# Editing a nanobody against a cytochrome c-type biogenesis protein

The starting design is a 122-residue nanobody (VHH) modelled against a cytochrome c-type biogenesis protein from Hyphomonadaceae. All structures and outcomes here are computed, and none is measured.

Target: MLRTLTLACTALSLTPIAHAEDATEAEITARIEYLSQSMHCPDTDNLPIAECDTSWGELTRTTIDALVRAGNSDADIIGYYQTRYGSEVVPEALAESIAE

Starting design: QVQLQESGGGLVQAGGSLRLSCAASGNTSLIIIMGWYRQAPGKEREFVAGINDDGDTLYADSVKGRFTISRDNAKNTVYLQMNSLKPEDTAVYYCAVGPSLRISRSVKFDYWGQGTQVTVSS

Folding the sequences together gives this model.
Amino acid sequence: MLRTLTLACTALSLTPIAHAEDATEAEITARIEYLSQSMHCPDTDNLPIAECDTSWGELTRTTIDALVRAGNSDADIIGYYQTRYGSEVVPEALAESIAE
Amino acid sequence: QVQLQESGGGLVQAGGSLRLSCAASGNTSLIIIMGWYRQAPGKEREFVAGINDDGDTLYADSVKGRFTISRDNAKNTVYLQMNSLKPEDTAVYYCAVGPSLRISRSVKFDYWGQGTQVTVSS
């Protein structure tokens, strides 16, 4: 099977100009959603932060948004919440995944 | 939307001490890292000290051992205790804050105070 190598598929550079801001905003939004779904609301039965309708939940979603937009990595953001809240907010599997 | 107000500057003799304060208000989600910068006439603004939400600190080499940064999270206030002051510490000192988690000399701060003058006479 001939796999023509398509680093000549640089035709993609044509879309980034039209969608560069959109792609960046979509990536930011996806990260915010990922973090809010992956971490939990404290004092609940593992309710995602995304679904946490308490004052804490609202502040935390706002804080996650600000942290992502400031250029912090997902690992650093998860570690920030692990340090402050432990396993009630950061599941052990998630905490282990960022230790690498 | 964060507002910053520095205070505590003034004139002091070499070897003396001053304590700067900076109260931050507004959107608390934006007040994670806090720091101090300074600018002497004709020079570029330079980093002095930074502190994160956990209390981790970083200092410029020129102030290590003489300056101490601290914060009161309940008041959203950062302090700079300046001891053993030298004439070369003369500058306008600026408070800065932002939502960065890591302390480094290259961290970007989003919000800045108007500055407070520190003058160290010999």
């Amino acid at each position: 099977m001939l796999r023509t190598l398509t680093l000549a598929c640089t035709a993609l550079s044509l879309t980034p100009i039209a969608h560069a801001e959109d792609a960046t905003e979509a990536e930011i939004t996806a990260r915010i959603e990922y973090l809010s779904q992956s971490m939990h609301c404290p004092d609940t039965d593992n309710l995602p932060i995304a679904e946490c309708d308490t004052s804490w939940g609202e502040l935390t979603r706002t804080t996650i948004d600000a942290l992502v937009r400031a250029g912090n990595s997902d690992a650093d953001i998860i570690g920030y919440y692990q340090t402050r809240y432990g396993s009630e907010v950061v599941p052990e599997a998630l905490a282990e995944s960022i230790a690498e | 939307q964060v507002q910053l107000q520095e205070s505590g500057g003034g004139l002091v003799q070499a070897g003396g001490s001053l304590r700067l304060s900076c109260a931050a208000s507004g959107n608390t989600s934006l007040i994670i890292i806090m720091g101090w910068y300074r600018q002497a006439p004709g020079k570029e603004r330079e980093f002095v000290a930074g502190i994160n939400d956990d209390g981790d600190t970083l200092y410029a080499d020129s102030v290590k051992g003489r300056f101490t940064i601290s914060r009161d999270n309940a008041k959203n206030t950062v302090y700079l205790q300046m001891n053993s002051l030298k004439p070369e510490d003369t500058a306008v000192y600026y408070c800065a804050v932002g939502p960065s988690l890591r302390i480094s000399r290259s961290v970007k701060f989003d919000y800045w105070g108007q500055g407070t003058q520190v003058t160290v006479s010999s």

Numbering is sequential along each chain, not by an antibody scheme.

The nanobody sits on a mostly helical patch of the target. In CDR1, S29 hydrogen-bonds to target T63. In CDR2, D53 and D54 form salt bridges with target R84, and D53 also hydrogen-bonds to target Y80. In CDR3, P99 rests on target A66 and A70, L101 nestles among target L67, N72, D76, I77 and Y80, and R102 pairs with target D76. The backbones of P99 and L101 hydrogen-bond to N72, in a target loop.

Each candidate is built on and compared with the reference, the best design so far.

## 1. I32F

The I32F variant gains predicted affinity. In CDR1, isoleucine only grazes target L67 and Y80, whereas phenylalanine lies against both and reaches target T63. The broad ring probably covers this largely nonpolar surface better, outweighing the binder's lost S29 packing against T63. This candidate becomes the reference.

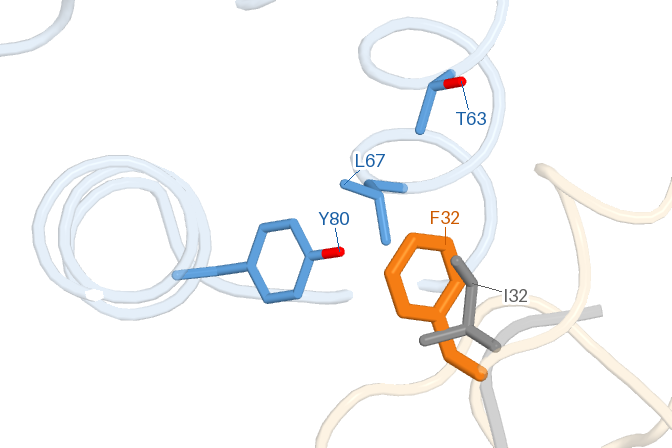
I32F beside target T63, L67 and Y80, with the old side chain gray, the new one orange and the target's residues blue. Dashes in these pictures mark polar contacts in a single prediction; the text follows the consensus of the predictions, so the two can differ.

## 2. S100R

S100R is predicted to leave affinity about the same. The CDR3 serine brushes target A70 and N72. Arginine leans on A70, and binder D53 picks up a hydrogen bond to target Y80. The new charge finds no salt-bridge partner, which may be why it adds little. The reference stays.

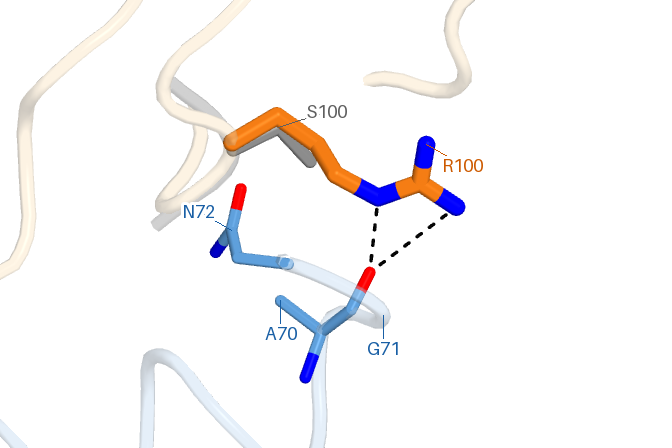
S100R with target A70, G71 and N72.

## 3. F32M+P99F

F32M+P99F badly hurts modelled binding. Methionine keeps target L67 and Y80 but loses T63, which binder L30 now touches. Phenylalanine at 99 keeps target A70 and the backbone bond to N72 but leaves A66. Losing the ring at 32 or adding bulk at 99 could be responsible, and the pair cannot separate them. Neither edit is kept.

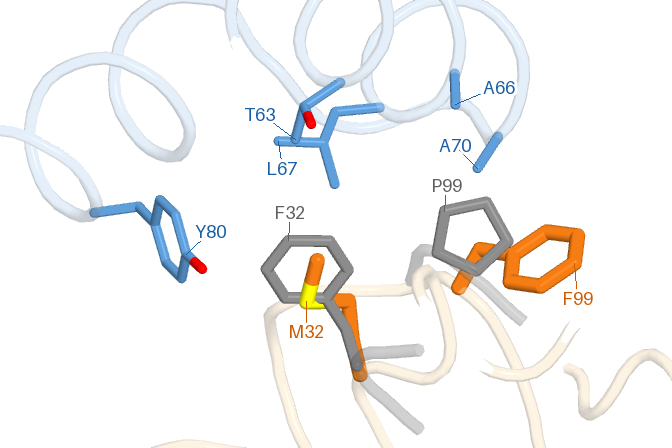
F32M+P99F with target T63, A66, L67, A70 and Y80.

## 4. L101T

Variant L101T shows a large loss in predicted affinity. Leucine fills the space among target L67, N72, D76, I77 and Y80, while the threonine variant cannot be placed reliably on the target. A short, partly polar side chain probably leaves this space underfilled, suggesting that leucine anchors CDR3. The reference keeps L101.

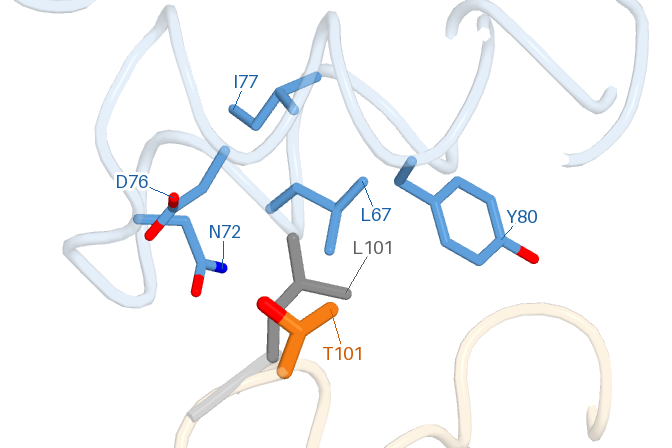
L101T, laid onto the earlier design's pose, with target L67, N72, D76, I77 and Y80.

## 5. F32L

F32L shifts predicted binding unfavorably. Leucine gives up target T63 and only skims L67 and Y80, much as isoleucine does. Binder S29 regains its packing against T63, without making up the difference. Hydrophobicity alone seems insufficient here, so shape probably matters. F32 stays.

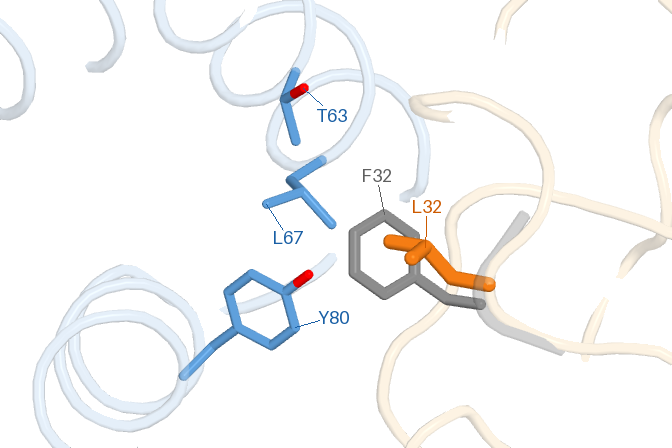
F32L with target T63, L67 and Y80.

## 6. S29T+L101M

S29T+L101M is expected to lower affinity. Threonine retains serine's contact with target L59 and adds a hydrogen bond to T63. Methionine reproduces leucine's contacts, but binder D54 loses its salt bridge to target R84. That loss, or methionine's greater flexibility, might explain the decline, though neither edit can be singled out. Both are dropped.

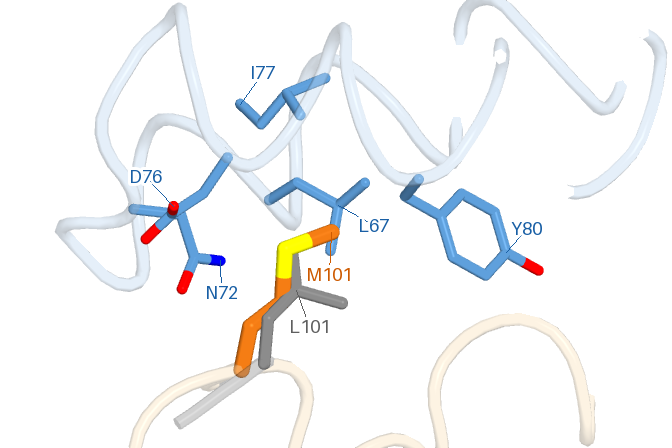
L101M with target L67, N72, D76, I77 and Y80.

## 7. S100H

The S100H variant roughly keeps its predicted affinity. Like arginine, histidine replaces serine's faint contacts with target A70 and N72 by firmer contact with A70. Such different side chains faring alike suggests a tolerant position at the rim of the interface. The reference is unchanged.

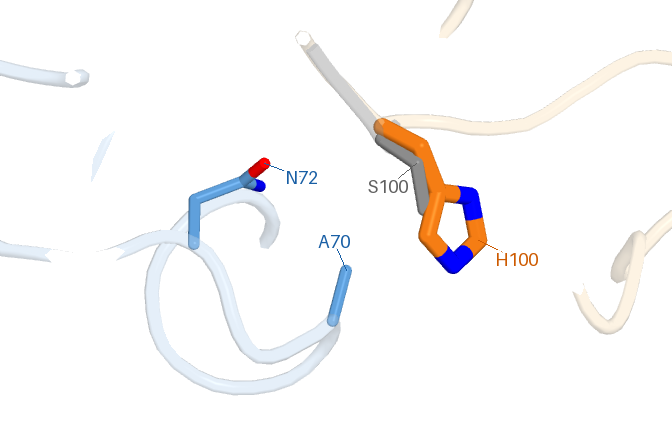
S100H with target A70 and N72.

## 8. S29P+R102Y

S29P+R102Y is predicted to reduce affinity sharply. Proline loses serine's contact with target L59. Tyrosine gives up arginine's packing and salt bridge with target D76, coming only loosely near N72 and D76. CDR1 and CDR3 both lose grip, so the cost cannot be assigned to either edit. Neither is carried forward.

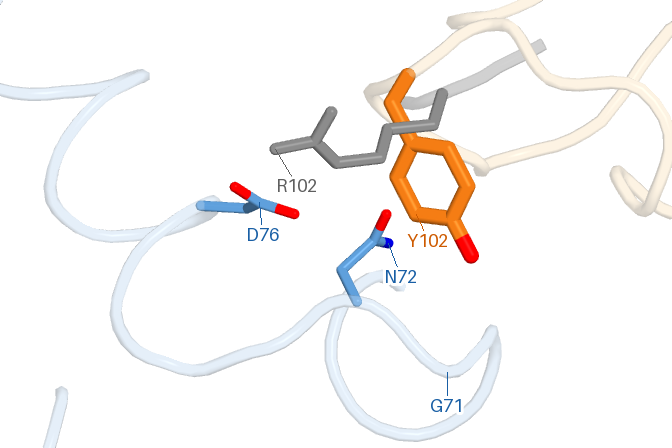
R102Y with target G71, N72 and D76.

## 9. L30G

L30G hurts computed binding. The CDR1 leucine makes only glancing contact with target A66, and glycine makes no lasting contact, while binder D53 gains packing and a hydrogen bond with target Y80. These contacts do not explain the decline, though glycine may loosen the loop. L30 stays.

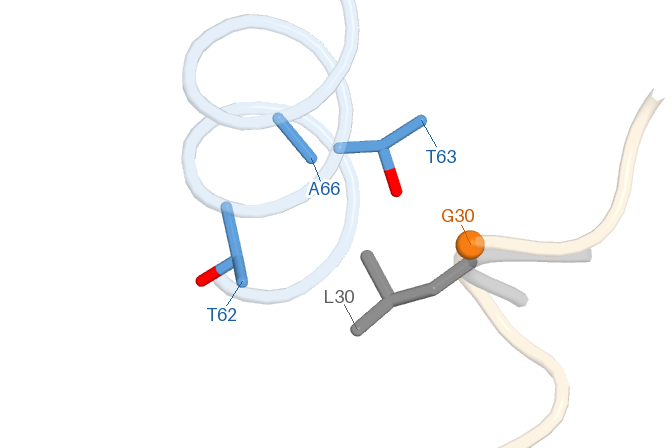
L30G with target T62, T63 and A66.

## 10. F32H

Variant F32H shows essentially no change in predicted affinity. Histidine holds target L67 and Y80 but not T63. Binder S29 now touches target T62 and T63 and hydrogen-bonds to the latter, while binder D53 loses its salt bridge to target R84. Histidine matches phenylalanine where leucine and isoleucine fall short, suggesting that a flat ring matters more than hydrophobicity. The reference retains F32.

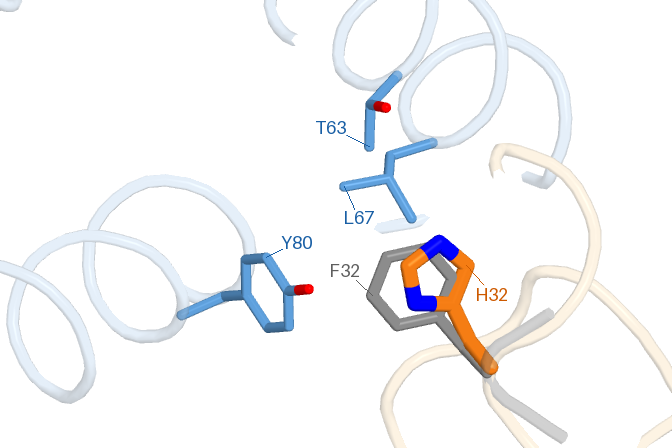
F32H with target T63, L67 and Y80.

## 11. R102S+S106G

R102S+S106G shifts modelled binding very unfavorably. Serine at 102 loses the salt bridge to target D76 and only hovers near N72 and D76. Position 106, also in CDR3, has no stable target contact as serine or glycine. The missing charge pair is the visible cost, but glycine could also affect the loop. Both edits are discarded.

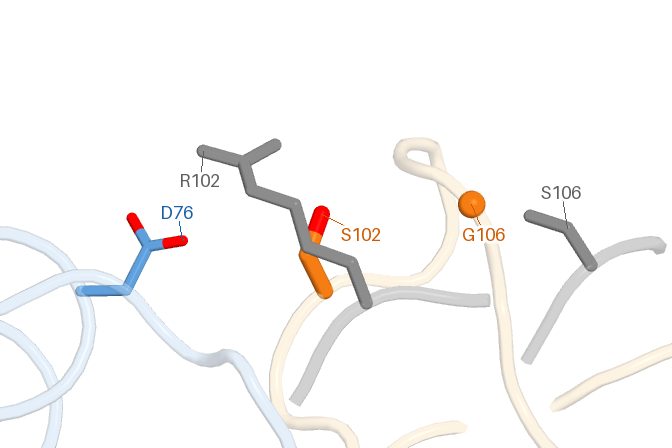
R102S+S106G with target D76.

## 12. R102S

R102S alone is expected to lower affinity. Again, arginine's packing and salt bridge with target D76 give way to faint contact with N72 and D76, supporting the value of a long, positive side chain. The drop is smaller than in candidate 11, so S106G seems to add a penalty there, perhaps through loop flexibility. R102 stays.

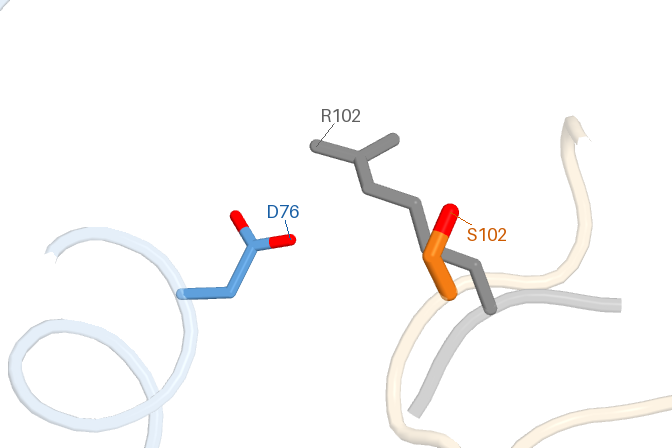
R102S with target D76.

## 13. P99W

The P99W variant loses a great deal of predicted affinity. Tryptophan keeps proline's contacts with target A66 and A70 and the backbone bond to N72. Binder L30 even gains contact with target T63, and binder D53 a hydrogen bond to target Y80. The contacts do not account for the loss. Bulk so close to the helix may strain the fit, which would also agree with candidate 3. The edit is dropped.

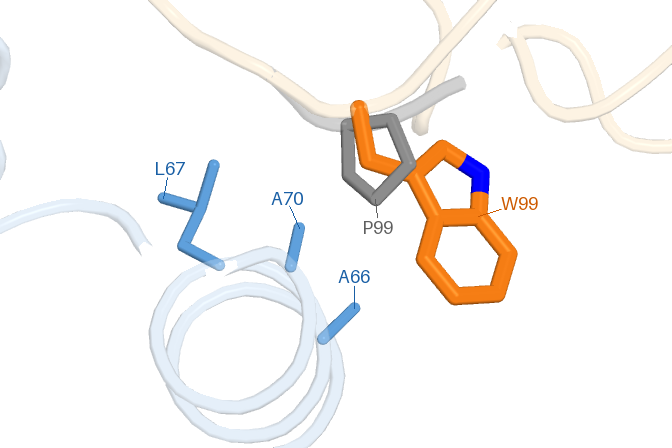
P99W with target A66, L67 and A70.

## 14. P99A+D110S

P99A+D110S is predicted to enhance affinity. Alanine keeps target A66 and the backbone bond to N72, and trades A70 for L67. CDR3 position 110 has no persistent target contact before or after. A small residue at 99 may let the loop settle closer, or removing the charge at 110 may help indirectly, so neither edit alone gets the credit. Both enter the reference.

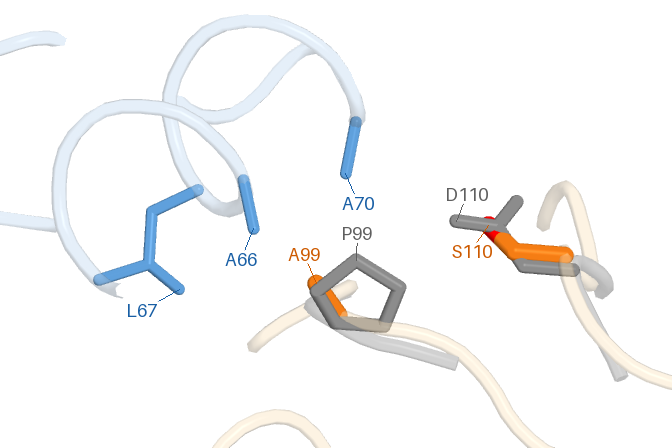
P99A+D110S with target A66, L67 and A70.

## 15. S29F

S29F helps modelled binding. Serine touches target L59, and phenylalanine spans both L59 and T62. The ring probably buries more nonpolar surface along this helix, extending the CDR1 footprint. This candidate becomes the reference.

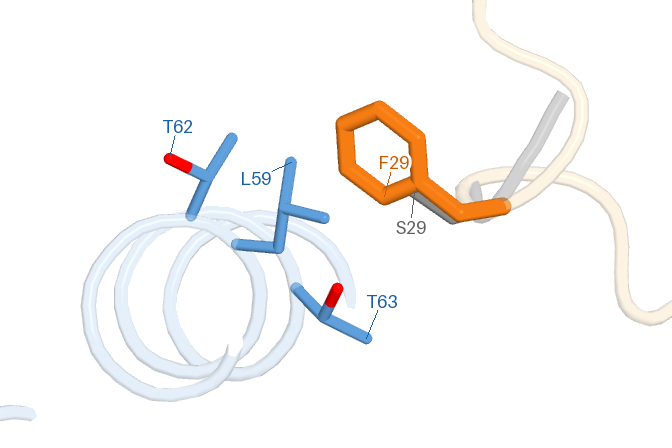
S29F with target L59, T62 and T63.

## 16. F32W+R102E

Variant F32W+R102E shows a large loss in predicted affinity. In the reference, F32 covers target T63, L67 and Y80, and R102 pairs with target D76. The variant has no dependable modelled position on the target. Glutamate could repel D76 and tryptophan could be too large, but their effects cannot be separated. The reference stands.

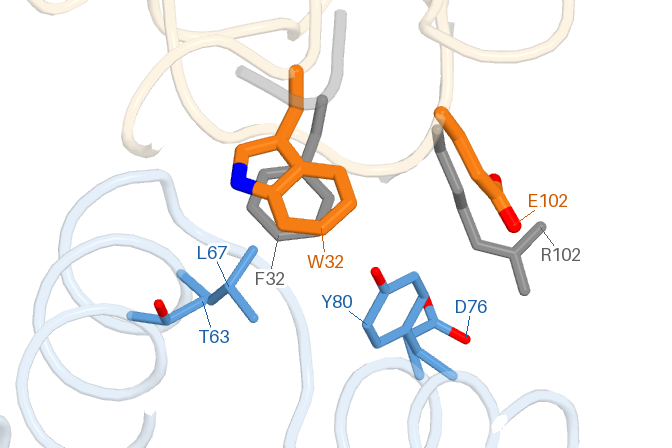
F32W+R102E with target T63, L67, D76 and Y80.

## The resulting design

The best design is candidate 15, carrying S29F+I32F+P99A+D110S. It is predicted to bind far better than the starting design, with a confidently modelled interface.

Final design: QVQLQESGGGLVQAGGSLRLSCAASGNTFLIFIMGWYRQAPGKEREFVAGINDDGDTLYADSVKGRFTISRDNAKNTVYLQMNSLKPEDTAVYYCAVGASLRISRSVKFSYWGQGTQVTVSS

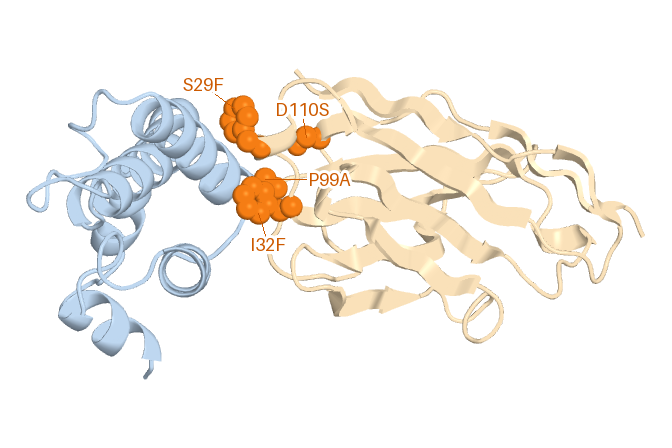
The whole final complex, with the target pale blue, the binder pale orange and side chains that differ from the start as orange spheres.

## What this target wants

The predictions favor aromatic rings in CDR1: phenylalanine at 29 against target L59 and T62, and phenylalanine or histidine at 32 against target L67 and Y80. In CDR3 they favor leucine at 101 among target L67, I77 and Y80, and arginine at 102 opposite target D76. Position 99 appears to suit a compact residue, although alanine is tested only with D110S. Position 100 tolerates serine, arginine or histidine. The best design also retains the backbone bonds to target N72 and the salt bridges from binder D53 and D54 to target R84, though those aspartates are never edited.

The predictions argue against leucine or isoleucine at 32, tryptophan-sized bulk at 99, threonine at 101 and loss of the positive charge at 102. They also disfavor glycine at 30, and probably at 106, even though those positions make little or no contact with the target.